The starting design is a nanobody modelled against a glutaredoxin from Cytophagales, and it sits on a largely helical face of the target, using all three CDRs and part of its framework.

Target sequence: MNYGEILLYYLPTPIVTAMQFHPNELMIIYDSATNSGKQTKAYAYSVSNHVNDVDYNRTRVSKLMWKEIINMLNIPPKRLLNKADPKYQEKVRGHAYTMEGWLNVLYNNPDLIRAPIVIRNKKAVLCEKPSDIFKLA

Starting nanobody: EVQLVESGGGQVETGGSLRLSCQASGSTSSILFMAWFRQRPGKEREFVATILFSDNETTYGSSVKGRFTISRDNAKSTVYLQMNSLKPEDTAVYYCYALVGPRGSWGQGTQVTVSS

Folding the sequences together gives this model.
Amino acid sequence: MNYGEILLYYLPTPIVTAMQFHPNELMIIYDSATNSGKQTKAYAYSVSNHVNDVDYNRTRVSKLMWKEIINMLNIPPKRLLNKADPKYQEKVRGHAYTMEGWLNVLYNNPDLIRAPIVIRNKKAVLCEKPSDIFKLA
Amino acid sequence: EVQLVESGGGQVETGGSLRLSCQASGSTSSILFMAWFRQRPGKEREFVATILFSDNETTYGSSVKGRFTISRDNAKSTVYLQMNSLKPEDTAVYYCYALVGPRGSWGQGTQVTVSS
Repeated sequence: MNYGEILLYYLPTPIVTAMQFHPNELMIIYDSATNSGKQTKAYAYSVSNHVNDVDYNRTRVSKLMWKEIINMLNIPPKRLLNKADPKYQEKVRGHAYTMEGWLNVLYNNPDLIRAPIVIRNKKAVLCEKPSDIFKLA
Repeated sequence: EVQLVESGGGQVETGGSLRLSCQASGSTSSILFMAWFRQRPGKEREFVATILFSDNETTYGSSVKGRFTISRDNAKSTVYLQMNSLKPEDTAVYYCYALVGPRGSWGQGTQVTVSS
């Protein structure tokens, strides 16, 4: 075993930084432990042969990528978050954040994202129900 | 455990119409949606149309919108694809698809050929 193989074992959690590895790639960002995540994933694989499967439990979305996602969704970053979560109420509610502050919140707290996000062809949808993925058709 | 049987394919002239059918059998009470996909010669399989079983909401791919209509017979777990104003570029194998929980099922495909 060489040092290259050993270094791979010590690398940090993979971070998704770009959406342009395949022209028709469908990216899904979800929590595999939730029913909404599992169901939306099944819908994603139904509609695309080129799925980039980003499970919050295994992969991080970079701050740069979060900025692009927010722009594509065209919603305030606060709208992405589960406001009923005790962690939101304790650590996020009431703070005035800059955009960089919001990107830090999203990067460090993916478990606060309230629904799966699906991205295709520079359009994004927050899938409050799994069938919202069809808005990208 | 859903089986899909497609029918209605064939050859038609440009400007003509065809109606495809897909009958689902087996554990059909848990179907979330049914859909049509197609694979044109030399191309990847592409989305054509879907119908949600919860509220019958429909969605269409951009290349067929306005010309194709998906519909459903609720009593029979059957979906249809009415294809109007057919063009040579609609020539493809058309596949029926059903999502049941986390599992998808595909039909065998039916050939549609649109001649000039």

Numbering runs sequentially along each chain, not by an antibody scheme. All structures and outcomes here come from structure prediction, and none from a bench measurement.

In CDR1, the binder's Leu32 and Phe33 lie against target Tyr43. Phe33 also reaches target Phe134, which is surrounded by framework Phe47 and by Thr50, Leu52 and Thr59 of CDR2. From CDR3, Tyr97 hydrogen-bonds to target Ser46, and Leu99 rests on target Ala42 and Tyr43. In the framework, Phe37 meets target Val47 and Glu44 hydrogen-bonds to target His50. Every substitution below is in the binder, and each candidate is compared with the running best, initially this design.

The first candidate combines L32F and Y97V, for a large predicted loss. The model cannot place it reliably, so there are no new contacts to read. Phenylalanine brings more bulk beside target Tyr43, while valine lacks the hydroxyl and reach that let Tyr97 bond to target Ser46. Either could be responsible.

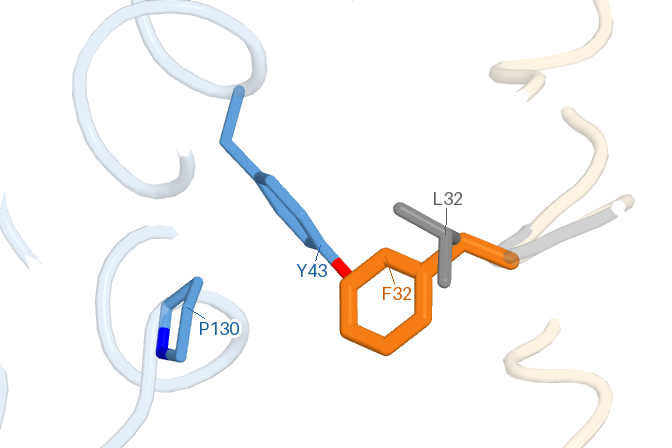
L32F near target Tyr43 and Pro130, overlaid on the earlier pose, with the old side chain gray, the new one orange and target residues blue. The close-ups each come from a single predicted structure, whose polar contacts are dashed; a bond that most other predictions lack is treated as absent in the text.

L99K with P102D is predicted to impair binding severely, and no dependable binding mode emerges. Pro102 only grazed target Ala42, whereas Leu99 covered target Ala42 and Tyr43. Burying lysine's charge there would plausibly be costly, though the new aspartate may contribute too.

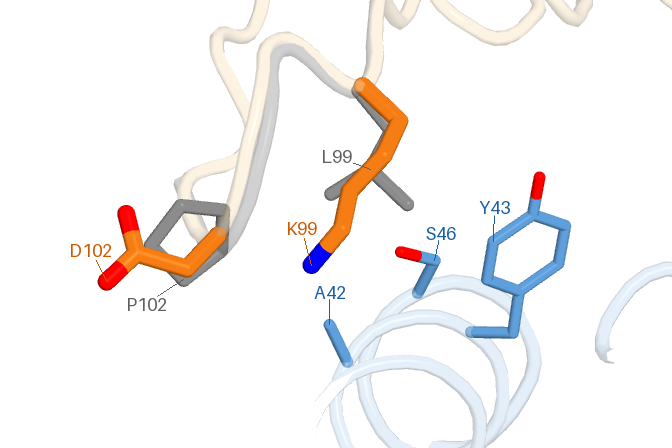
L99K and P102D overlaid on the earlier pose, beside target Ala42, Tyr43 and Ser46.

L32R on its own is computed to be highly unfavorable. The placement becomes uncertain, so the contacts cannot say why. My inference is that a long, charged arginine is a poor replacement for the compact leucine against target Tyr43.

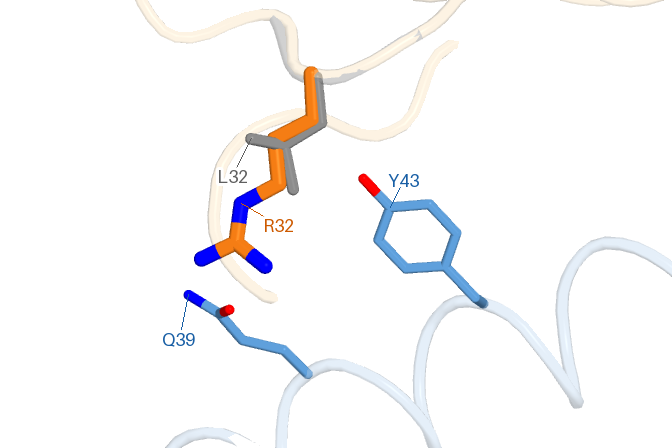
L32R near target Gln39 and Tyr43, shown on the earlier pose.

With F33L, Y97L and L99Y together, the nanobody is expected to be a much weaker binder, again without a settled pose. It gives up the ring between target Tyr43 and Phe134, removes the hydroxyl that bonded to target Ser46, and adds bulk over target Ala42. These effects cannot be separated.

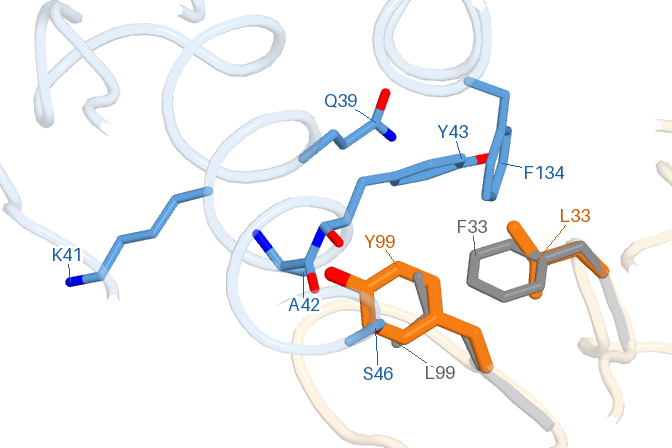
L99Y and F33L overlaid on the earlier pose, among target Ala42, Tyr43, Ser46 and Phe134.

Next come L52P, T59A and P102L, which give a predicted gain. In CDR3, Leu102 now lies against target Lys38 and Gln39, and the Gly101 backbone hydrogen-bonds to that glutamine. Replacing proline may free the loop as well as extend its nonpolar reach. In CDR2, Pro52 keeps contact with target Ser131 and Asp55 gains a salt bridge to target Lys129, but both Pro52 and Ala59 draw back from target Phe134. No single substitution can take the credit, and all three pass into the new running best.

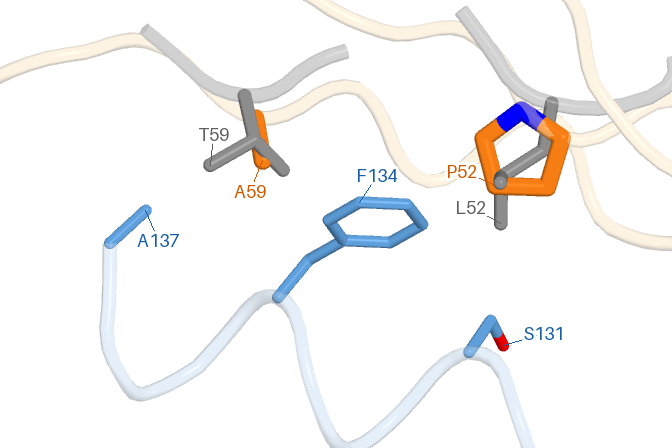
L52P and T59A with target Ser131, Phe134 and Ala137.

Pairing F33I with A59R brings a large predicted loss and leaves the docking unresolved. Branched isoleucine may be unable to span target Tyr43 and Phe134 as the flat ring does. Arginine also puts a positive charge near target Phe134, whose neighbor is Lys135.

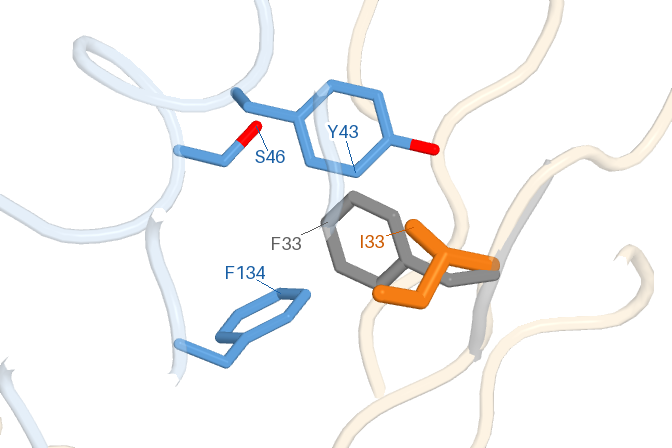
F33I on the earlier pose, with target Tyr43, Ser46 and Phe134.

A59F alone is predicted to improve binding. Alanine scarcely reached target Phe134, but phenylalanine settles against both that ring and target Lys135. An aromatic side chain suits this spot, probably because it can cover another ring and the hydrocarbon stretch of a lysine. Phe59 joins the running best, in which the binder's Pro52 also touches target Phe134.

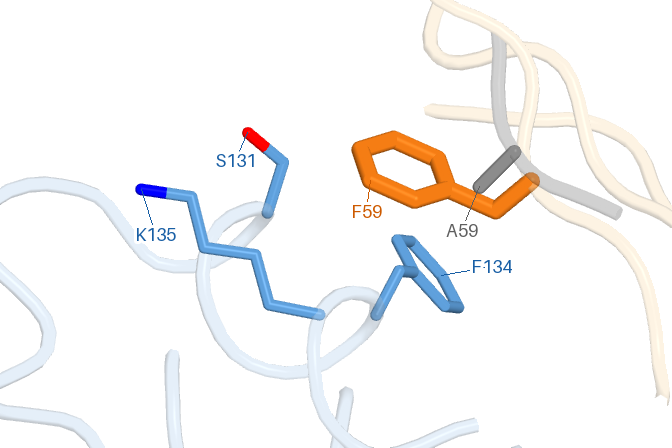
A59F beside target Ser131, Phe134 and Lys135.

The candidate carrying F33W is computed to be strongly unfavorable. Tryptophan keeps the contacts with target Tyr43 and Phe134 and even adds target Ser46. However, the binder's Leu32 comes away from target Tyr43, and its Pro52 from target Phe134. The larger ring may be wedging the surfaces apart, a reminder that an extra contact need not mean a better fit.

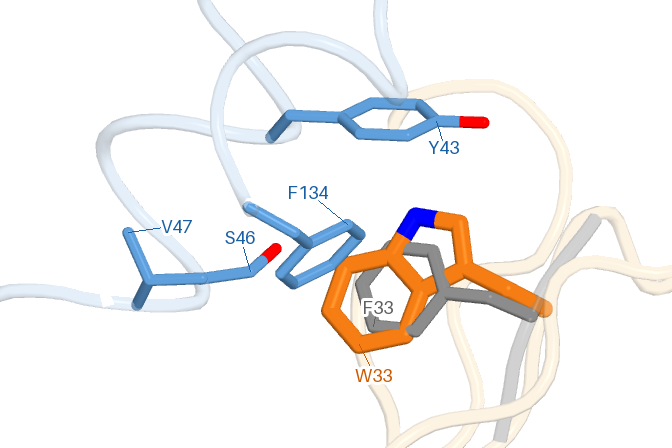
F33W among target Tyr43, Ser46, Val47 and Phe134.

Combining L32Q, L99I and L102N is expected to make a far weaker binder. Ile99 still covers target Ala42 and Tyr43, but Gln32 only brushes target Gln39 and Tyr43, and Asn102 keeps target Lys38 while losing Gln39. The binder also loses Tyr97's hydrogen bond to target Ser46 and Pro52's contact with target Phe134. A new salt bridge from its Glu57 to target Lys129 apparently cannot offset this general loosening.

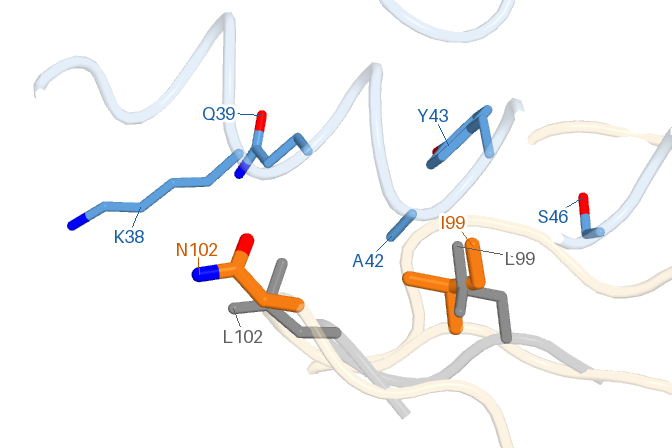
L99I and L102N along target Lys38, Gln39, Ala42 and Tyr43.

T50Y leaves predicted binding essentially unchanged. Tyrosine retains threonine's contact with target Phe134 and adds target Ser131, while the binder's Pro52 loses both and Leu32 leaves target Tyr43. Elsewhere in the binder, Glu57 pairs with target Lys129 and Leu102 reaches target Ala42. It looks like an even trade, and the running best keeps Thr50.

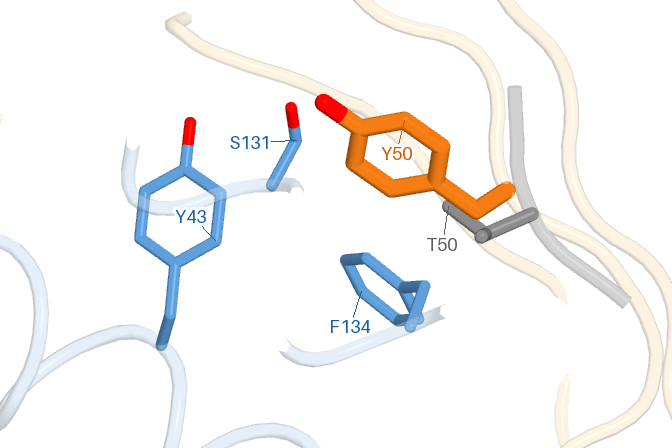
T50Y with target Tyr43, Ser131 and Phe134.

A large predicted loss follows from T50L, F59W and L102W, with no trustworthy pose to inspect. All three add bulk, at positions 50 and 59 around target Phe134 and at 102 beside target Lys38 and Gln39. Crowding is a reasonable guess, but I cannot locate it.

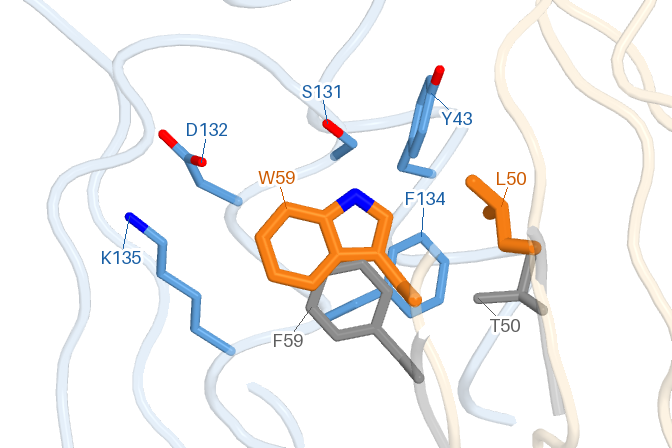
F59W and T50L near target Ser131, Phe134 and Lys135.

The single substitution L99N is predicted to impair binding sharply. Asparagine forms a hydrogen bond to target Ser46 but gives up leucine's packing against target Ala42 and Tyr43. With nothing else substituted, this is good evidence that nonpolar cover matters more here than an added polar bond.

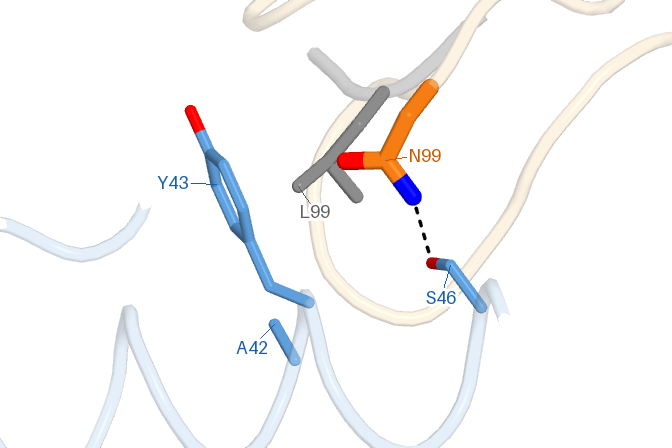
L99N beside target Ala42, Tyr43 and Ser46.

Together, F33V, T50L and P52Q are computed to be very unfavorable. Val33 reaches target Tyr43 but no longer Phe134. Leu50 stays on target Phe134, while Gln52 trades its packing on target Ser131 and Phe134 for a hydrogen bond to Tyr43. Around them, the binder's Phe47 shifts from target Ala137 to Val47, Leu32 leaves target Tyr43, and Asp55 loses its salt bridge. Thinner cover over target Phe134 is one likely cause.

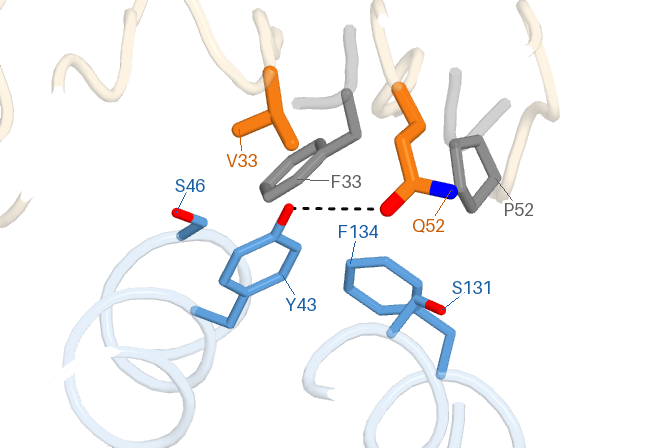
F33V and P52Q with target Tyr43, Ser46, Ser131 and Phe134.

A candidate with L32V, F59L and L102V is also expected to be a much weaker binder. Val32 holds on to target Tyr43, but Leu59 touches only target Phe134, and Val102 moves from target Lys38 and Gln39 to Ala42. The binder's Pro52 loses its packing, although its Glu57 pairs with target Lys129. Each new side chain is nonpolar but smaller, which suggests that reach matters as well as hydrophobicity.

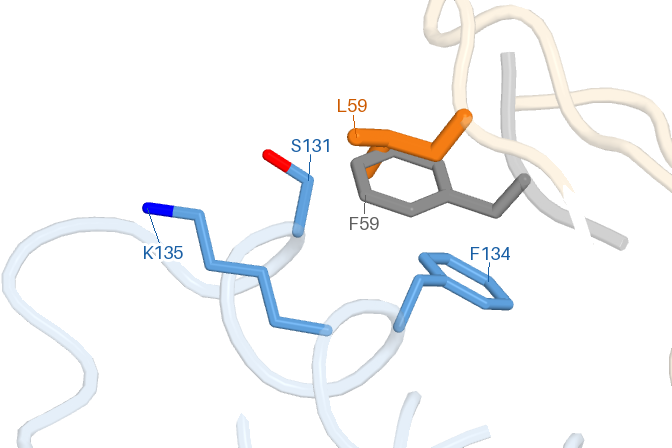
F59L near target Ser131, Phe134 and Lys135.

F33R by itself produces a large predicted loss, and the model finds no convincing placement. Arginine can stack on aromatic rings, but the space between target Tyr43 and Phe134 probably offers its charge too little water and no partner.

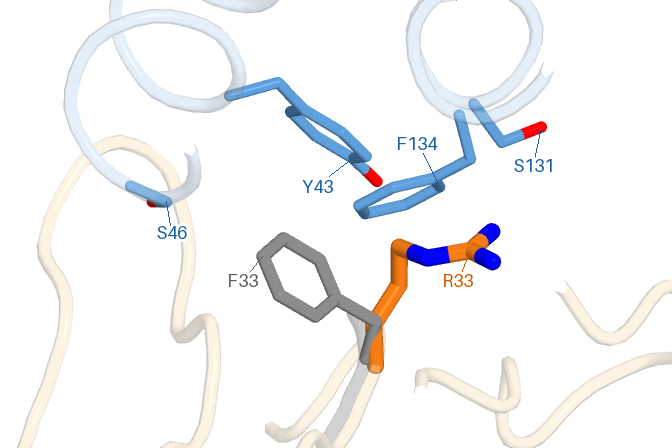
R33, introduced by F33R, overlaid on the earlier pose among target Tyr43, Ser46, Ser131 and Phe134.

P52L with D55Q is predicted to improve binding. The restored leucine lies against target Ser131 and Phe134, as proline did. Gln55 gives up the salt bridge to target Lys129 and finds no lasting partner, and the binder's Leu32 slips off target Tyr43. The contacts do not explain the gain, though leucine may fill the space better or relax the loop. Both substitutions enter the running best.

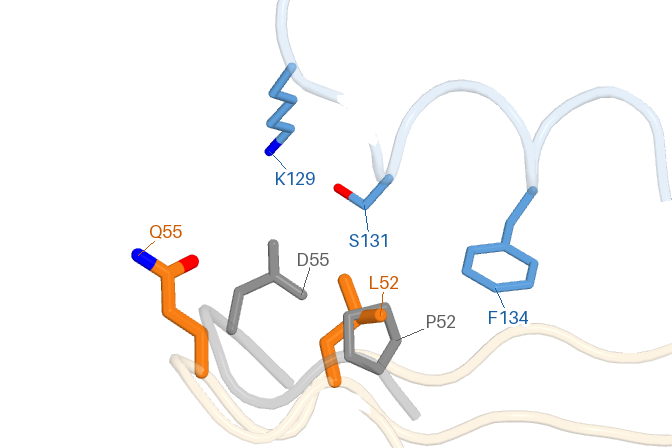
P52L and D55Q with target Lys129, Ser131 and Phe134.

F59T combined with L99K is computed to be strongly unfavorable, and the pose becomes unreliable. Threonine takes a ring away from target Phe134, and lysine puts charge where leucine covered target Ala42 and Tyr43. The starting design docked with Thr59, so I suspect the lysine more, although the pair does not isolate it.

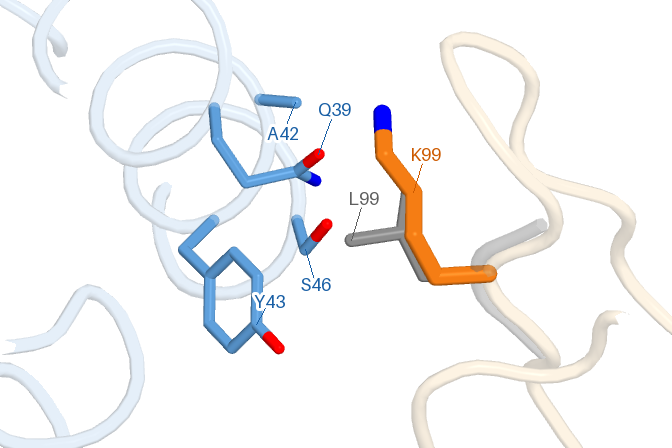
L99K on the earlier pose, near target Gln39, Ala42, Tyr43 and Ser46.

The best design overall is the candidate that added P52L and D55Q: EVQLVESGGGQVETGGSLRLSCQASGSTSSILFMAWFRQRPGKEREFVATILFSQNETFYGSSVKGRFTISRDNAKSTVYLQMNSLKPEDTAVYYCYALVGLRGSWGQGTQVTVSS

With position 52 back to leucine, it differs from the start by D55Q, T59F and P102L. It is expected to be a much stronger binder than the starting design, and its interface is modelled with confidence.

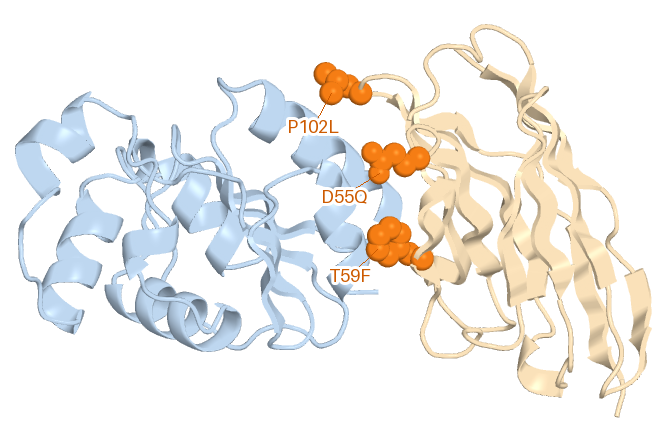
The final complex, with the target pale blue, the binder pale orange and the side chains that differ from the start as orange spheres.

What the predictions favor on this target is well-fitted nonpolar cover of its Tyr43 and Phe134. Keep phenylalanine at binder position 33 to span the two, since every candidate that replaced it fared much worse. Surround target Phe134 with the binder's Phe47, Leu52 and Phe59, with threonine or tyrosine at 50. In CDR3, the predictions favor leucine at 99 over target Ala42 and Tyr43, and leucine at 102 against target Lys38 and Gln39, beside the Gly101 backbone hydrogen bond. Tyr97 is worth keeping for its bond to target Ser46, though it was never changed alone.

The framework contacts were not varied, but the final model uses binder Phe37 on target Val47, and hydrogen bonds from binder Glu44 and Arg45 to target His50 and Asn49, respectively. Leucine remains the safest choice at binder position 32 even though its contact comes and goes, and a salt bridge to target Lys129 appears dispensable. Avoid arginine at binder positions 32 and 33, tryptophan at 33, and polar or charged side chains at 99, and be wary of trading nonpolar packing for a lone hydrogen bond.